# Side chains at the interface of a minibinder and a bacterial phosphatase

Our target was a protein-tyrosine-phosphatase from Francisellaceae, or possibly one domain of it. Its site combined helices and loops, with aromatic side chains lying near charged ones.

Here is the target sequence: MSKVKVLFVCKGNICRSPTAHGIFRDIVKQYNLESHIDVASCGTSSRMWGHEGHGADMRTLEMAKKYDCDLSDQVSQQLEEAAFDEYDYIVAMDQENIDTMKEMFPNADFSKVSRMLEYAPAIALDDVPDPYFENNFEKVFLMIDTACQGFFEKIRLEYKL

And here is the starting minibinder, 63 residues long: RSLTPEQREIAAIPIGVFAENADEDYADEFFEDLARKMGITDPDVRAELRRMLDEAIEAKRNR

Structure prediction before any mutation:
């Protein structure tokens, strides 16, 4: 049985998408579904901003650690067009991420792309804020955690796991 | 007009990371993205932000 492949995407792959990656990885492990679900993350602009190959933002690491989520092995990766063929779900953090993807890869299949907060409809925001400039790391962590729970439930029901 | 002390503090981190790790050929694109993310539109403030970036790039070259 082939794995469901999930890719979380933000701008730099140092704050929001590493958080989603780590939280979702931990949920998958908690339910013993590692053989069924692969999780990864990348950034639309990781290379341009100088993050590619470097770890998550220290503030992100500290916030995740507060909630027993270890992101210390996260390494920023650049989003490449091949991801649209490789992954079943590409989950962006905000509309800017999606707009950037469309500029970069105008011919890609965007039917695989969704926004993180689609999976947390009770949160009255469309986008996960970018904590890199706003210093709202705990709010962002908790929003992503809520959305990851909803996304996991969707995958579990859809694939009867 | 000029960058506020708060704006300088906020910009210093991504500018430093860019200068240290990124290809200089991205400098124009990085600058426009940074200015947009910070909401900086005033031409004089933009010029000061660009000088801050250029100085960081030059400082890296000289190490």
């Amino acid at each position: 049985m082939s794995k469901v492949k999930v890719l979380f995407v933000c701008k730099g792959n140092i704050c929001r998408s590493p958080t989603a990656h780590g939280i979702f990885r931990d949920i998958v492990k908690q339910y013993n579904l590692e053989s069924h679900i692969d999780v990864a993350s990348c950034g639309t602009s990781s290379r341009m901003w100088g993050h590619e190959g470097h770890g998550a933002d220290m503030r992100t690491l500290e916030m995740a650690k507060k909630y027993d989520c270890d992101l210390s092995d996260q390494v920023s990766q650049q989003l490449e067009e091949a991801a649209f063929d490789e992954y079943d779900y590409i989950v962006a953090m905000d509309q800017e991420n999606i707009d950037t993807m469309k500029e970069m890869f105008p011919n890609a299949d965007f039917s695989k792309v969704s926004r993180m907060l689609e999976y947390a409809p009770a949160i009255a925001l469309d986008d996960v804020p970018d904590p890199y400039f706003e210093n709202n790391f705990e709010k962002v962590f908790l929003m992503i955690d809520t959305a990851c729970q909803g996304f996991f439930e969707k995958i579990r029901l859809e694939y009867k796991l | 007009r000029s960058l506020t002390p708060e704006q300088r503090e906020i910009a210093a981190i991504p500018i430093g990371v860019f200068a240290e790790n990124a290809d200089e050929d991205y400098a124009d694109e990085f600058f426009e993205d940074l200015a947009r993310k910070m909401g900086i539109t005033d031409p004089d403030v933009r010029a000061e932000l660009r000088r801050m970036l250029d100085e960081a790039i030059e400082a890296k070259r000289n190490r």

The binder's first helix lay against target W49, G50, H54, Y132 and F133. Its second met target R47, M48, W49 and F133, along with a charged cluster of K11, E96 and D130. Every structure and binding effect I describe was computed, not measured. Each trial made one replacement in the best design so far, which I will call the reference.

## 1. N to E at position 21

A charged replacement in the binder's first helix, N to E at position 21, greatly weakened predicted binding. The asparagine had hydrogen-bonded to the backbone of target G50. Glutamate stayed against G50 and H54 but bonded to H54 instead. A carboxylate has no hydrogen to donate, which may explain why the backbone bond went missing.

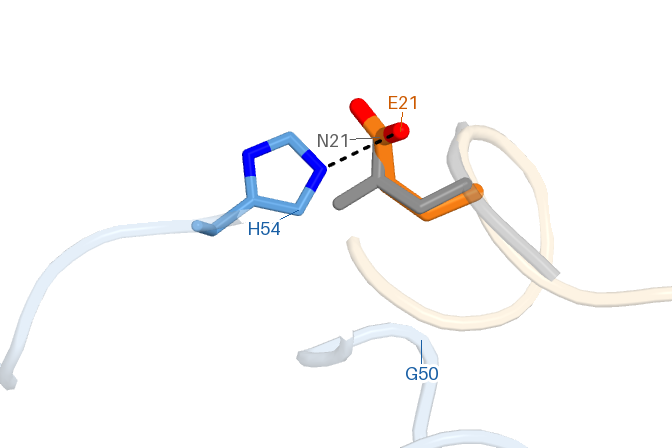
N to E at position 21, with the old side chain gray, the new one orange, and target G50 and H54 blue. The close-ups each come from a single predicted structure, whose polar contacts are dashed; some don't hold up in repeat predictions, and the text doesn't count them.

## 2. F to W at position 18

The mutant with F to W at position 18 was expected to bind far less avidly than the reference. This first-helix phenylalanine had only grazed target M48 and W49. Tryptophan leaned on W49 and hydrogen-bonded to the M48 backbone, but binder V17 lost its contact with target G50. The larger ring may have made room for itself at its neighbor's expense.

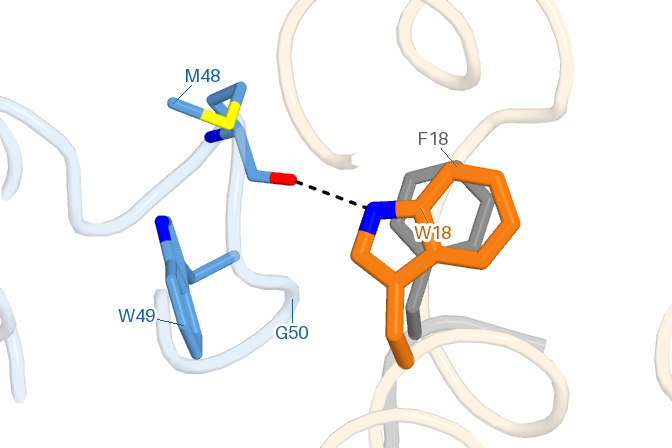
F to W at position 18, with target M48, W49 and G50.

## 3. D to G at position 33

Swapping D to G at position 33 left a much weaker binder, by prediction. From the second helix, aspartate had formed a salt bridge with target K11, hydrogen-bonded to W49, and rested against M48 and W49. Glycine kept only a faint touch on W49. Losing those interactions probably mattered, and glycine's flexibility may also have unsettled the helix.

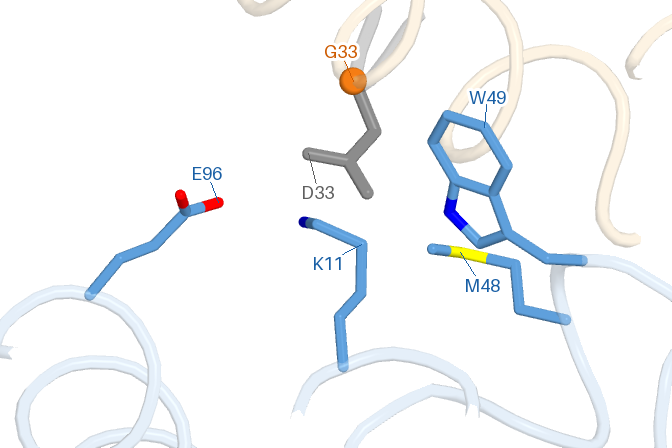
D to G at position 33, with target K11, M48, W49 and E96.

## 4. N to D at position 21

Relative to the reference, N to D at position 21 strongly disfavored the modelled complex. No reliable arrangement emerged, so I cannot describe new contacts. Aspartate is nearly the shape of asparagine but lacks its amide donor, which again suggested that the bond to the target's G50 backbone mattered.

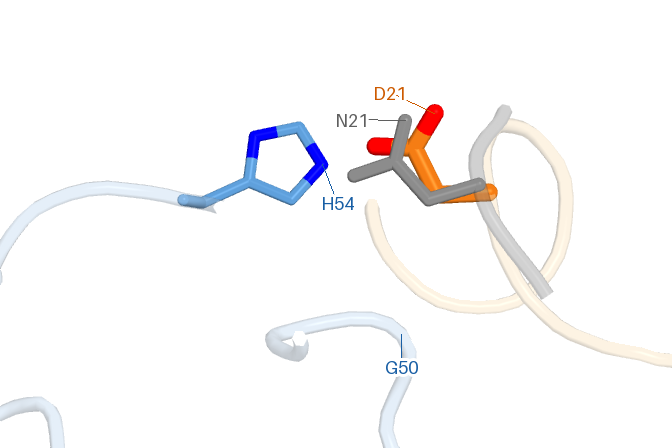
N to D at position 21, with target G50 and H54.

## 5. V to Y at position 17

Engineered into the reference, V to Y at position 17 loosened predicted binding sharply. Valine, in the first helix, had sat against target G50. Tyrosine kept that contact and reached H51 and H54 too, while binder K37 settled against target D130. Notice that touching more of the target did not help. Perhaps the rigid ring fitted this loop awkwardly.

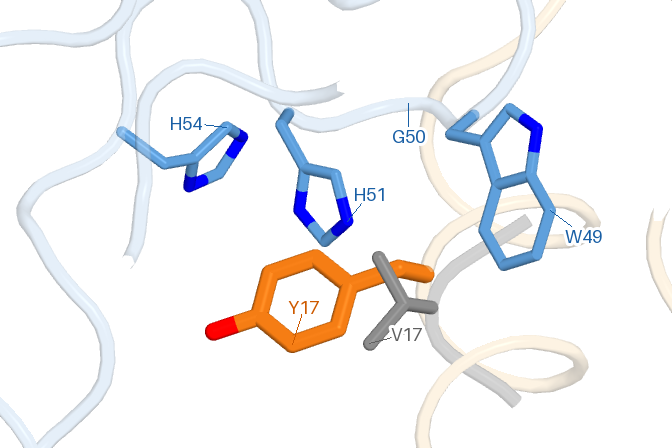
V to Y at position 17, with target W49, G50, H51 and H54.

## 6. V to L at position 17

V to L at position 17 was predicted to impair binding severely. Where valine had rested on target G50, leucine merely brushed W49, G50, H51 and Y132. Both side chains are hydrophobic, but leucine branches one carbon farther out, so I would suspect its shape.

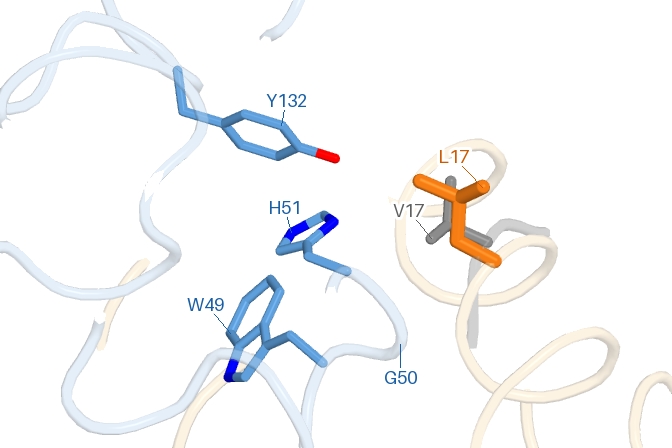
V to L at position 17, with target W49, G50, H51 and Y132.

## 7. F to Y at position 30

An added hydroxyl in the binder's second helix, F to Y at position 30, weakened computed binding. Either ring lay against target W49, so the contacts did not explain the loss. One possibility is that the hydroxyl gave up water without finding a partner.

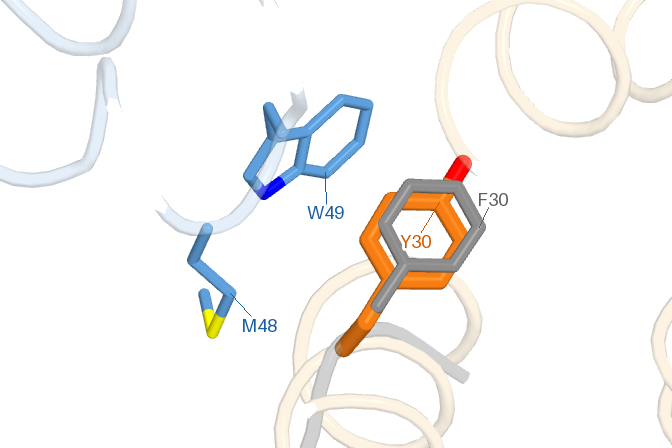
F to Y at position 30, with target M48 and W49.

## 8. D to N at position 33

The mutant with D to N at position 33 was expected to bind less avidly than the reference. Asparagine stayed against target M48 and W49, but the salt bridge to K11 became a hydrogen bond, and the hydrogen bond to W49 disappeared. The penalty was milder than with glycine, suggesting that both the charge and the body of aspartate contributed.

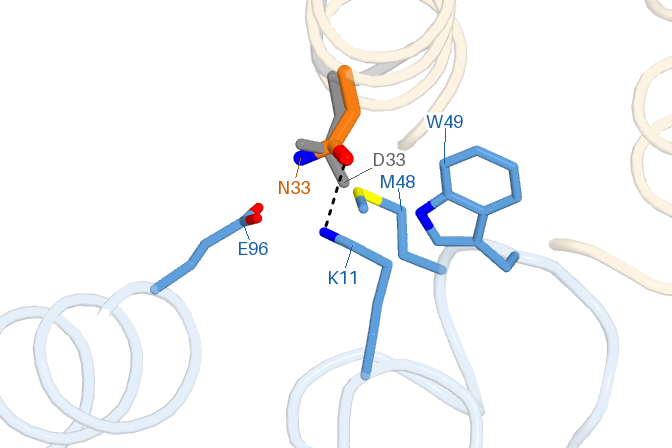
D to N at position 33, with target K11, M48, W49 and E96.

## 9. F to Y at position 18

Swapping F to Y at position 18 gave a far weaker predicted binder. Phenylalanine had skimmed target M48 and W49, whereas the tyrosine variant could not be placed with any certainty. Taken with tryptophan, this suggested little tolerance here for extra bulk or polarity.

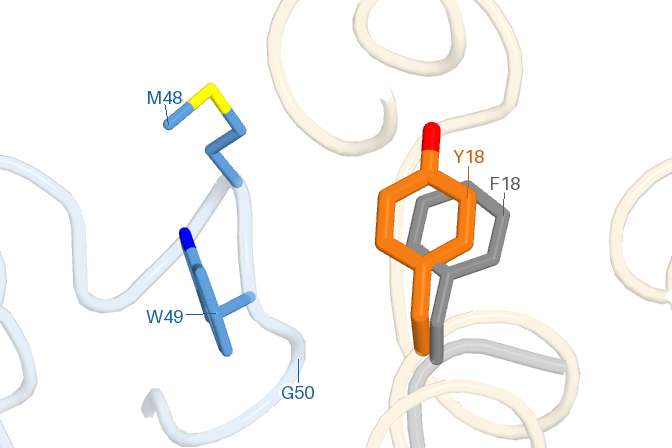
F to Y at position 18, with target M48, W49 and G50.

## 10. N to Q at position 21

Relative to the reference, N to Q at position 21 seemed to disfavor complex formation in the model. Glutamine kept asparagine's contacts, including the bond to the target's G50 backbone, and added a hydrogen bond to H54. Retaining an amide may be why it suffered less than the acids did. Its longer, more flexible chain could account for the remaining cost.

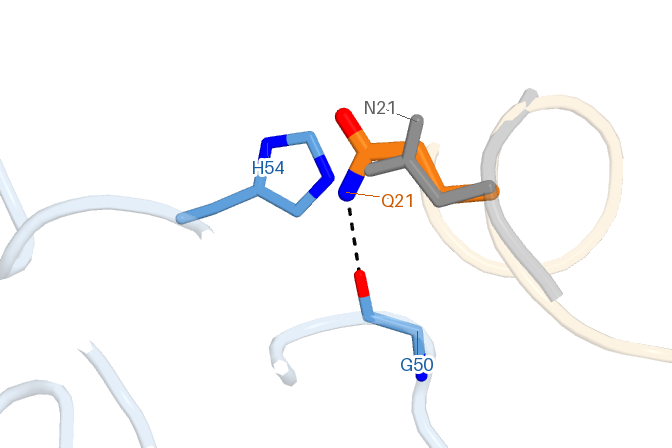
N to Q at position 21, with target G50 and H54.

## 11. V to M at position 17

Engineered into the reference, V to M at position 17 roughly preserved predicted binding. The contact shifted from target G50 to H51. So size alone could not explain leucine and tyrosine; an unbranched, flexible chain may have adapted where they could not. The reference kept valine.

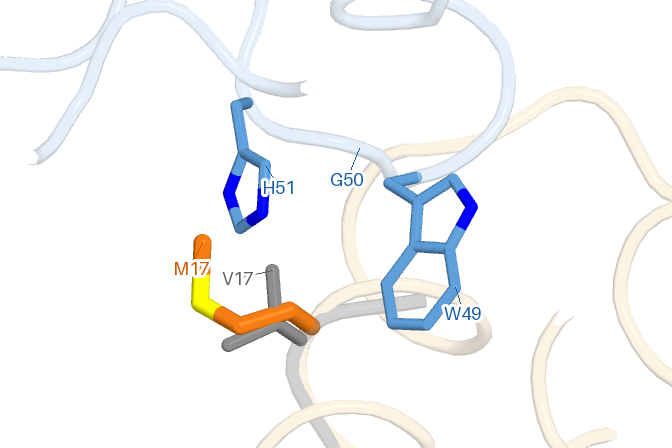
V to M at position 17, with target W49, G50 and H51.

## 12. P to A at position 14

P to A at position 14 was predicted to improve binding, and this variant became the reference. Both residues nestled against target W49 and Y132, so the contacts offered no explanation. Proline, however, lacks the backbone hydrogen that helices use for bonding. Alanine may have steadied the first helix while staying small enough to fit.

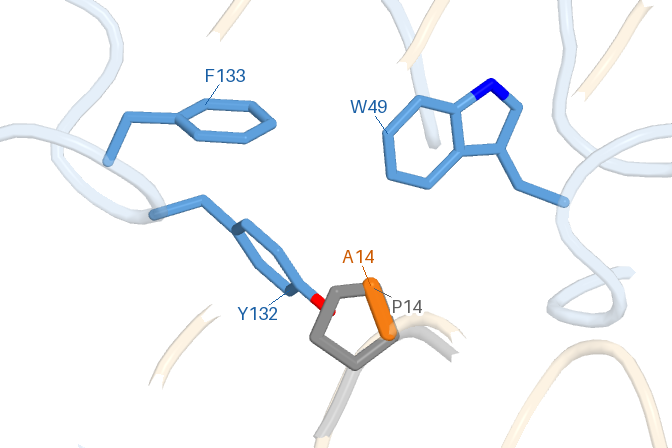
P to A at position 14, with target W49, Y132 and F133.

## 13. K to D at position 37

A charge reversal in the binder's second helix, K to D at position 37, left computed binding about as it was. Lysine had formed salt bridges with target E96 and D130. Aspartate faced those acids with a like charge, but paired with target K11 and still touched F133. This mixed cluster apparently offered a partner to either sign. Lysine stayed in the reference.

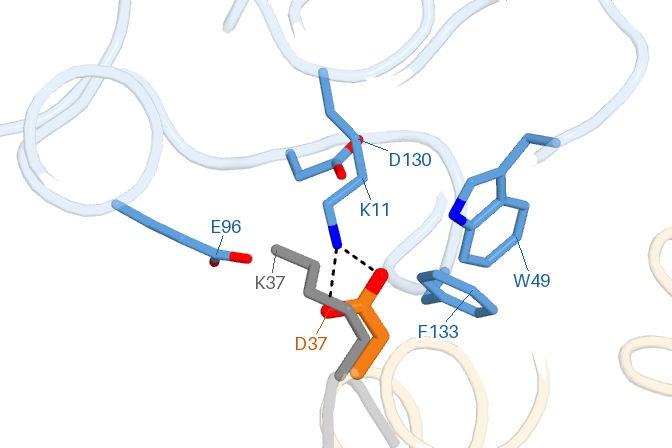
K to D at position 37, with target K11, W49, E96, D130 and F133.

## 14. I to H at position 13

The mutant with I to H at position 13 was expected to bind more avidly than the reference. Isoleucine, in the first helix, had scarcely reached target Y132, whereas histidine lay against it. A flat ring plausibly suited that aromatic neighbor better. H13 joined A14 in the new reference.

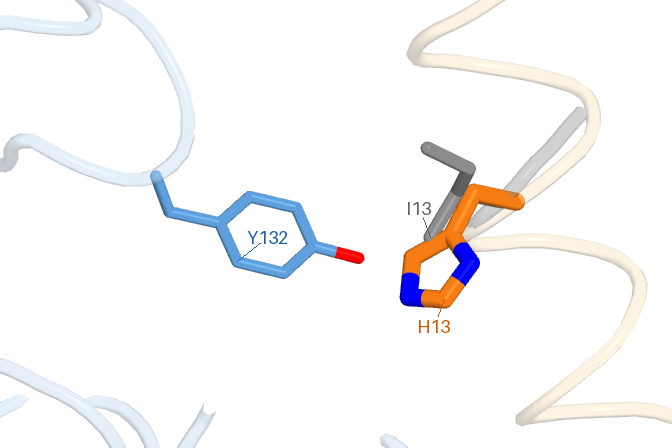
I to H at position 13, with target Y132.

## 15. F to I at position 30

Swapping F to I at position 30 left the binder much weaker in the prediction. Isoleucine touched target M48 as well as W49, binder H13 gained a hydrogen bond to target Y132, and binder L34 met target F133. But binder A14, Y26 and D33 lost their packing with target W49, R47 and M48, respectively, and binder K37 approached the like-charged target R16. Removing the ring seemed to have shifted the whole interface.

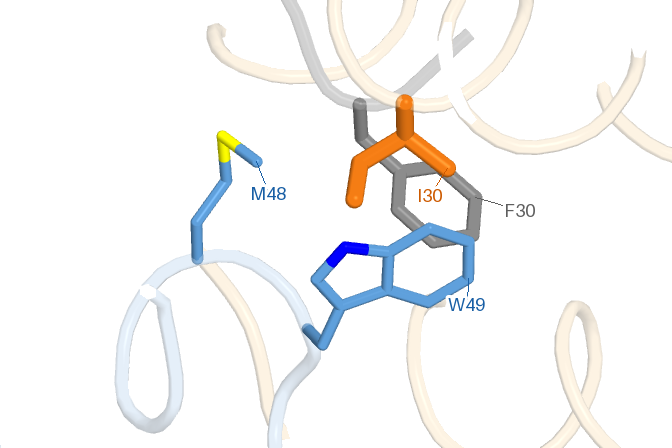
F to I at position 30, with target M48 and W49.

## 16. F to Y at position 30

Relative to the reference, now carrying H13 and A14, F to Y at position 30 strongly disfavored the modelled complex. The ring still met target W49, but binder A14 lost touch with that tryptophan, and binder K37 came near the positive charge of target R16. Both changes had also accompanied isoleucine, and they may explain why tyrosine cost more here than in trial 7.

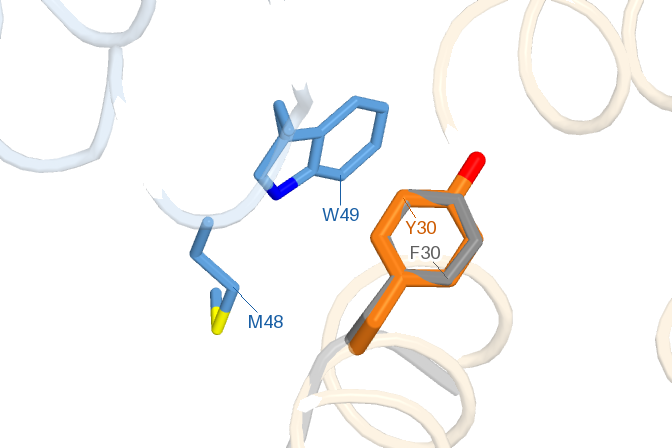
F to Y at position 30, with target M48 and W49.

## 17. H to N at position 13

Engineered into the reference, H to N at position 13 kept predicted binding about level. Asparagine made only glancing contact with target Y132, and binder Y26 parted from target R47, but the backbone of binder A14 gained a hydrogen bond to Y132. These changes may have balanced, so a ring did not appear essential. The reference retained histidine.

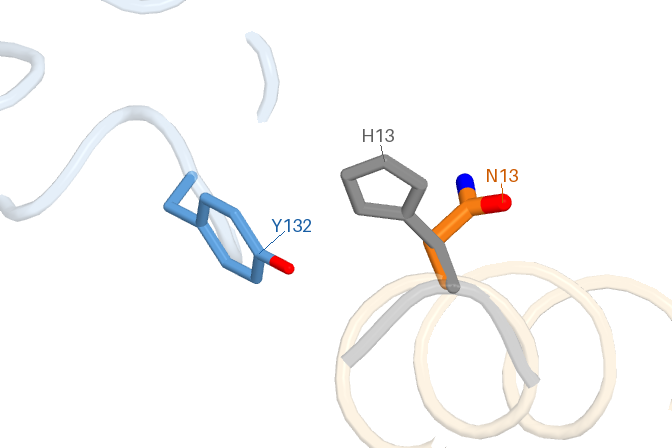
H to N at position 13, with target Y132.

## 18. D to E at position 23

D to E at position 23 made no appreciable difference to computed binding. In this binder loop, neither acid held a lasting contact with the target, so a longer chain of the same charge presumably had little to alter. Aspartate stayed.

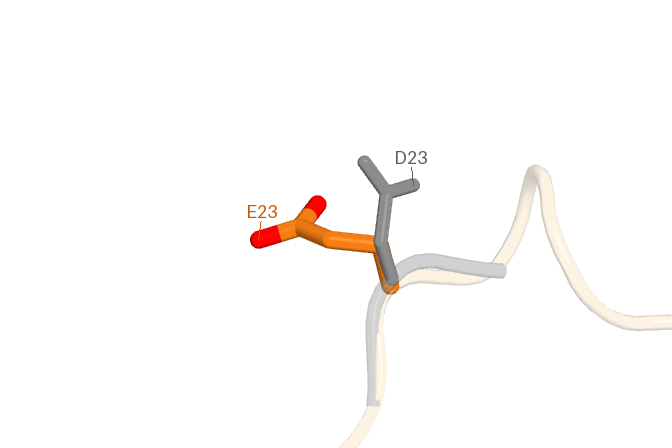
D to E at position 23, with no target residue near enough to be drawn.

## What this target asked of a binder

The best design overall carried P to A at position 14 and I to H at position 13. It was predicted to bind far better than the start, with a confidently modelled interface.

Here is its sequence: RSLTPEQREIAAHAIGVFAENADEDYADEFFEDLARKMGITDPDVRAELRRMLDEAIEAKRNR

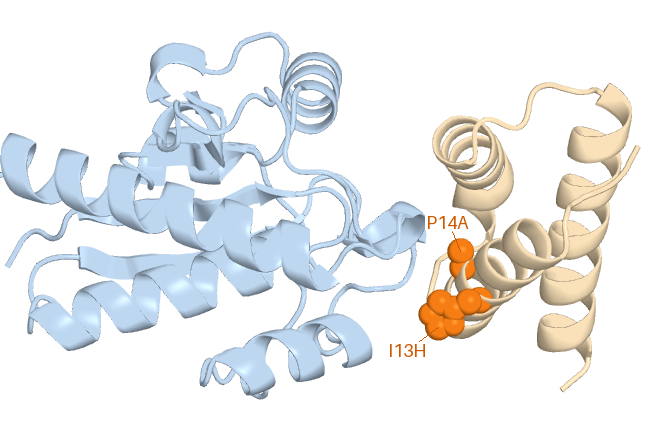
The whole final complex, with the target pale blue, the binder pale orange, and the side chains that differ from the start as orange spheres.

So what should you take away? On the binder's first helix, the predictions favored alanine over proline at 14, against target W49 and Y132, and histidine at 13 beside Y132, with asparagine about as good. Along the target's G50 loop, they favored valine or methionine at 17 and the short amide of asparagine at 21. Phenylalanine was preferred at 18, despite its light contact.

On the second helix, they favored phenylalanine at 30 against target W49, and aspartate at 33 linking target K11 and W49. Position 37 accepted lysine or aspartate. Binder I10, Y26, E29, L34, R36 and M38 completed the interface but were never varied.

The replacements to avoid, by these predictions, were leucine or tyrosine at 17, larger rings at 18, acids or a longer amide at 21, tyrosine or isoleucine at 30, and glycine or asparagine at 33. Around target W49 and G50, precise fit appeared to matter more than added contact.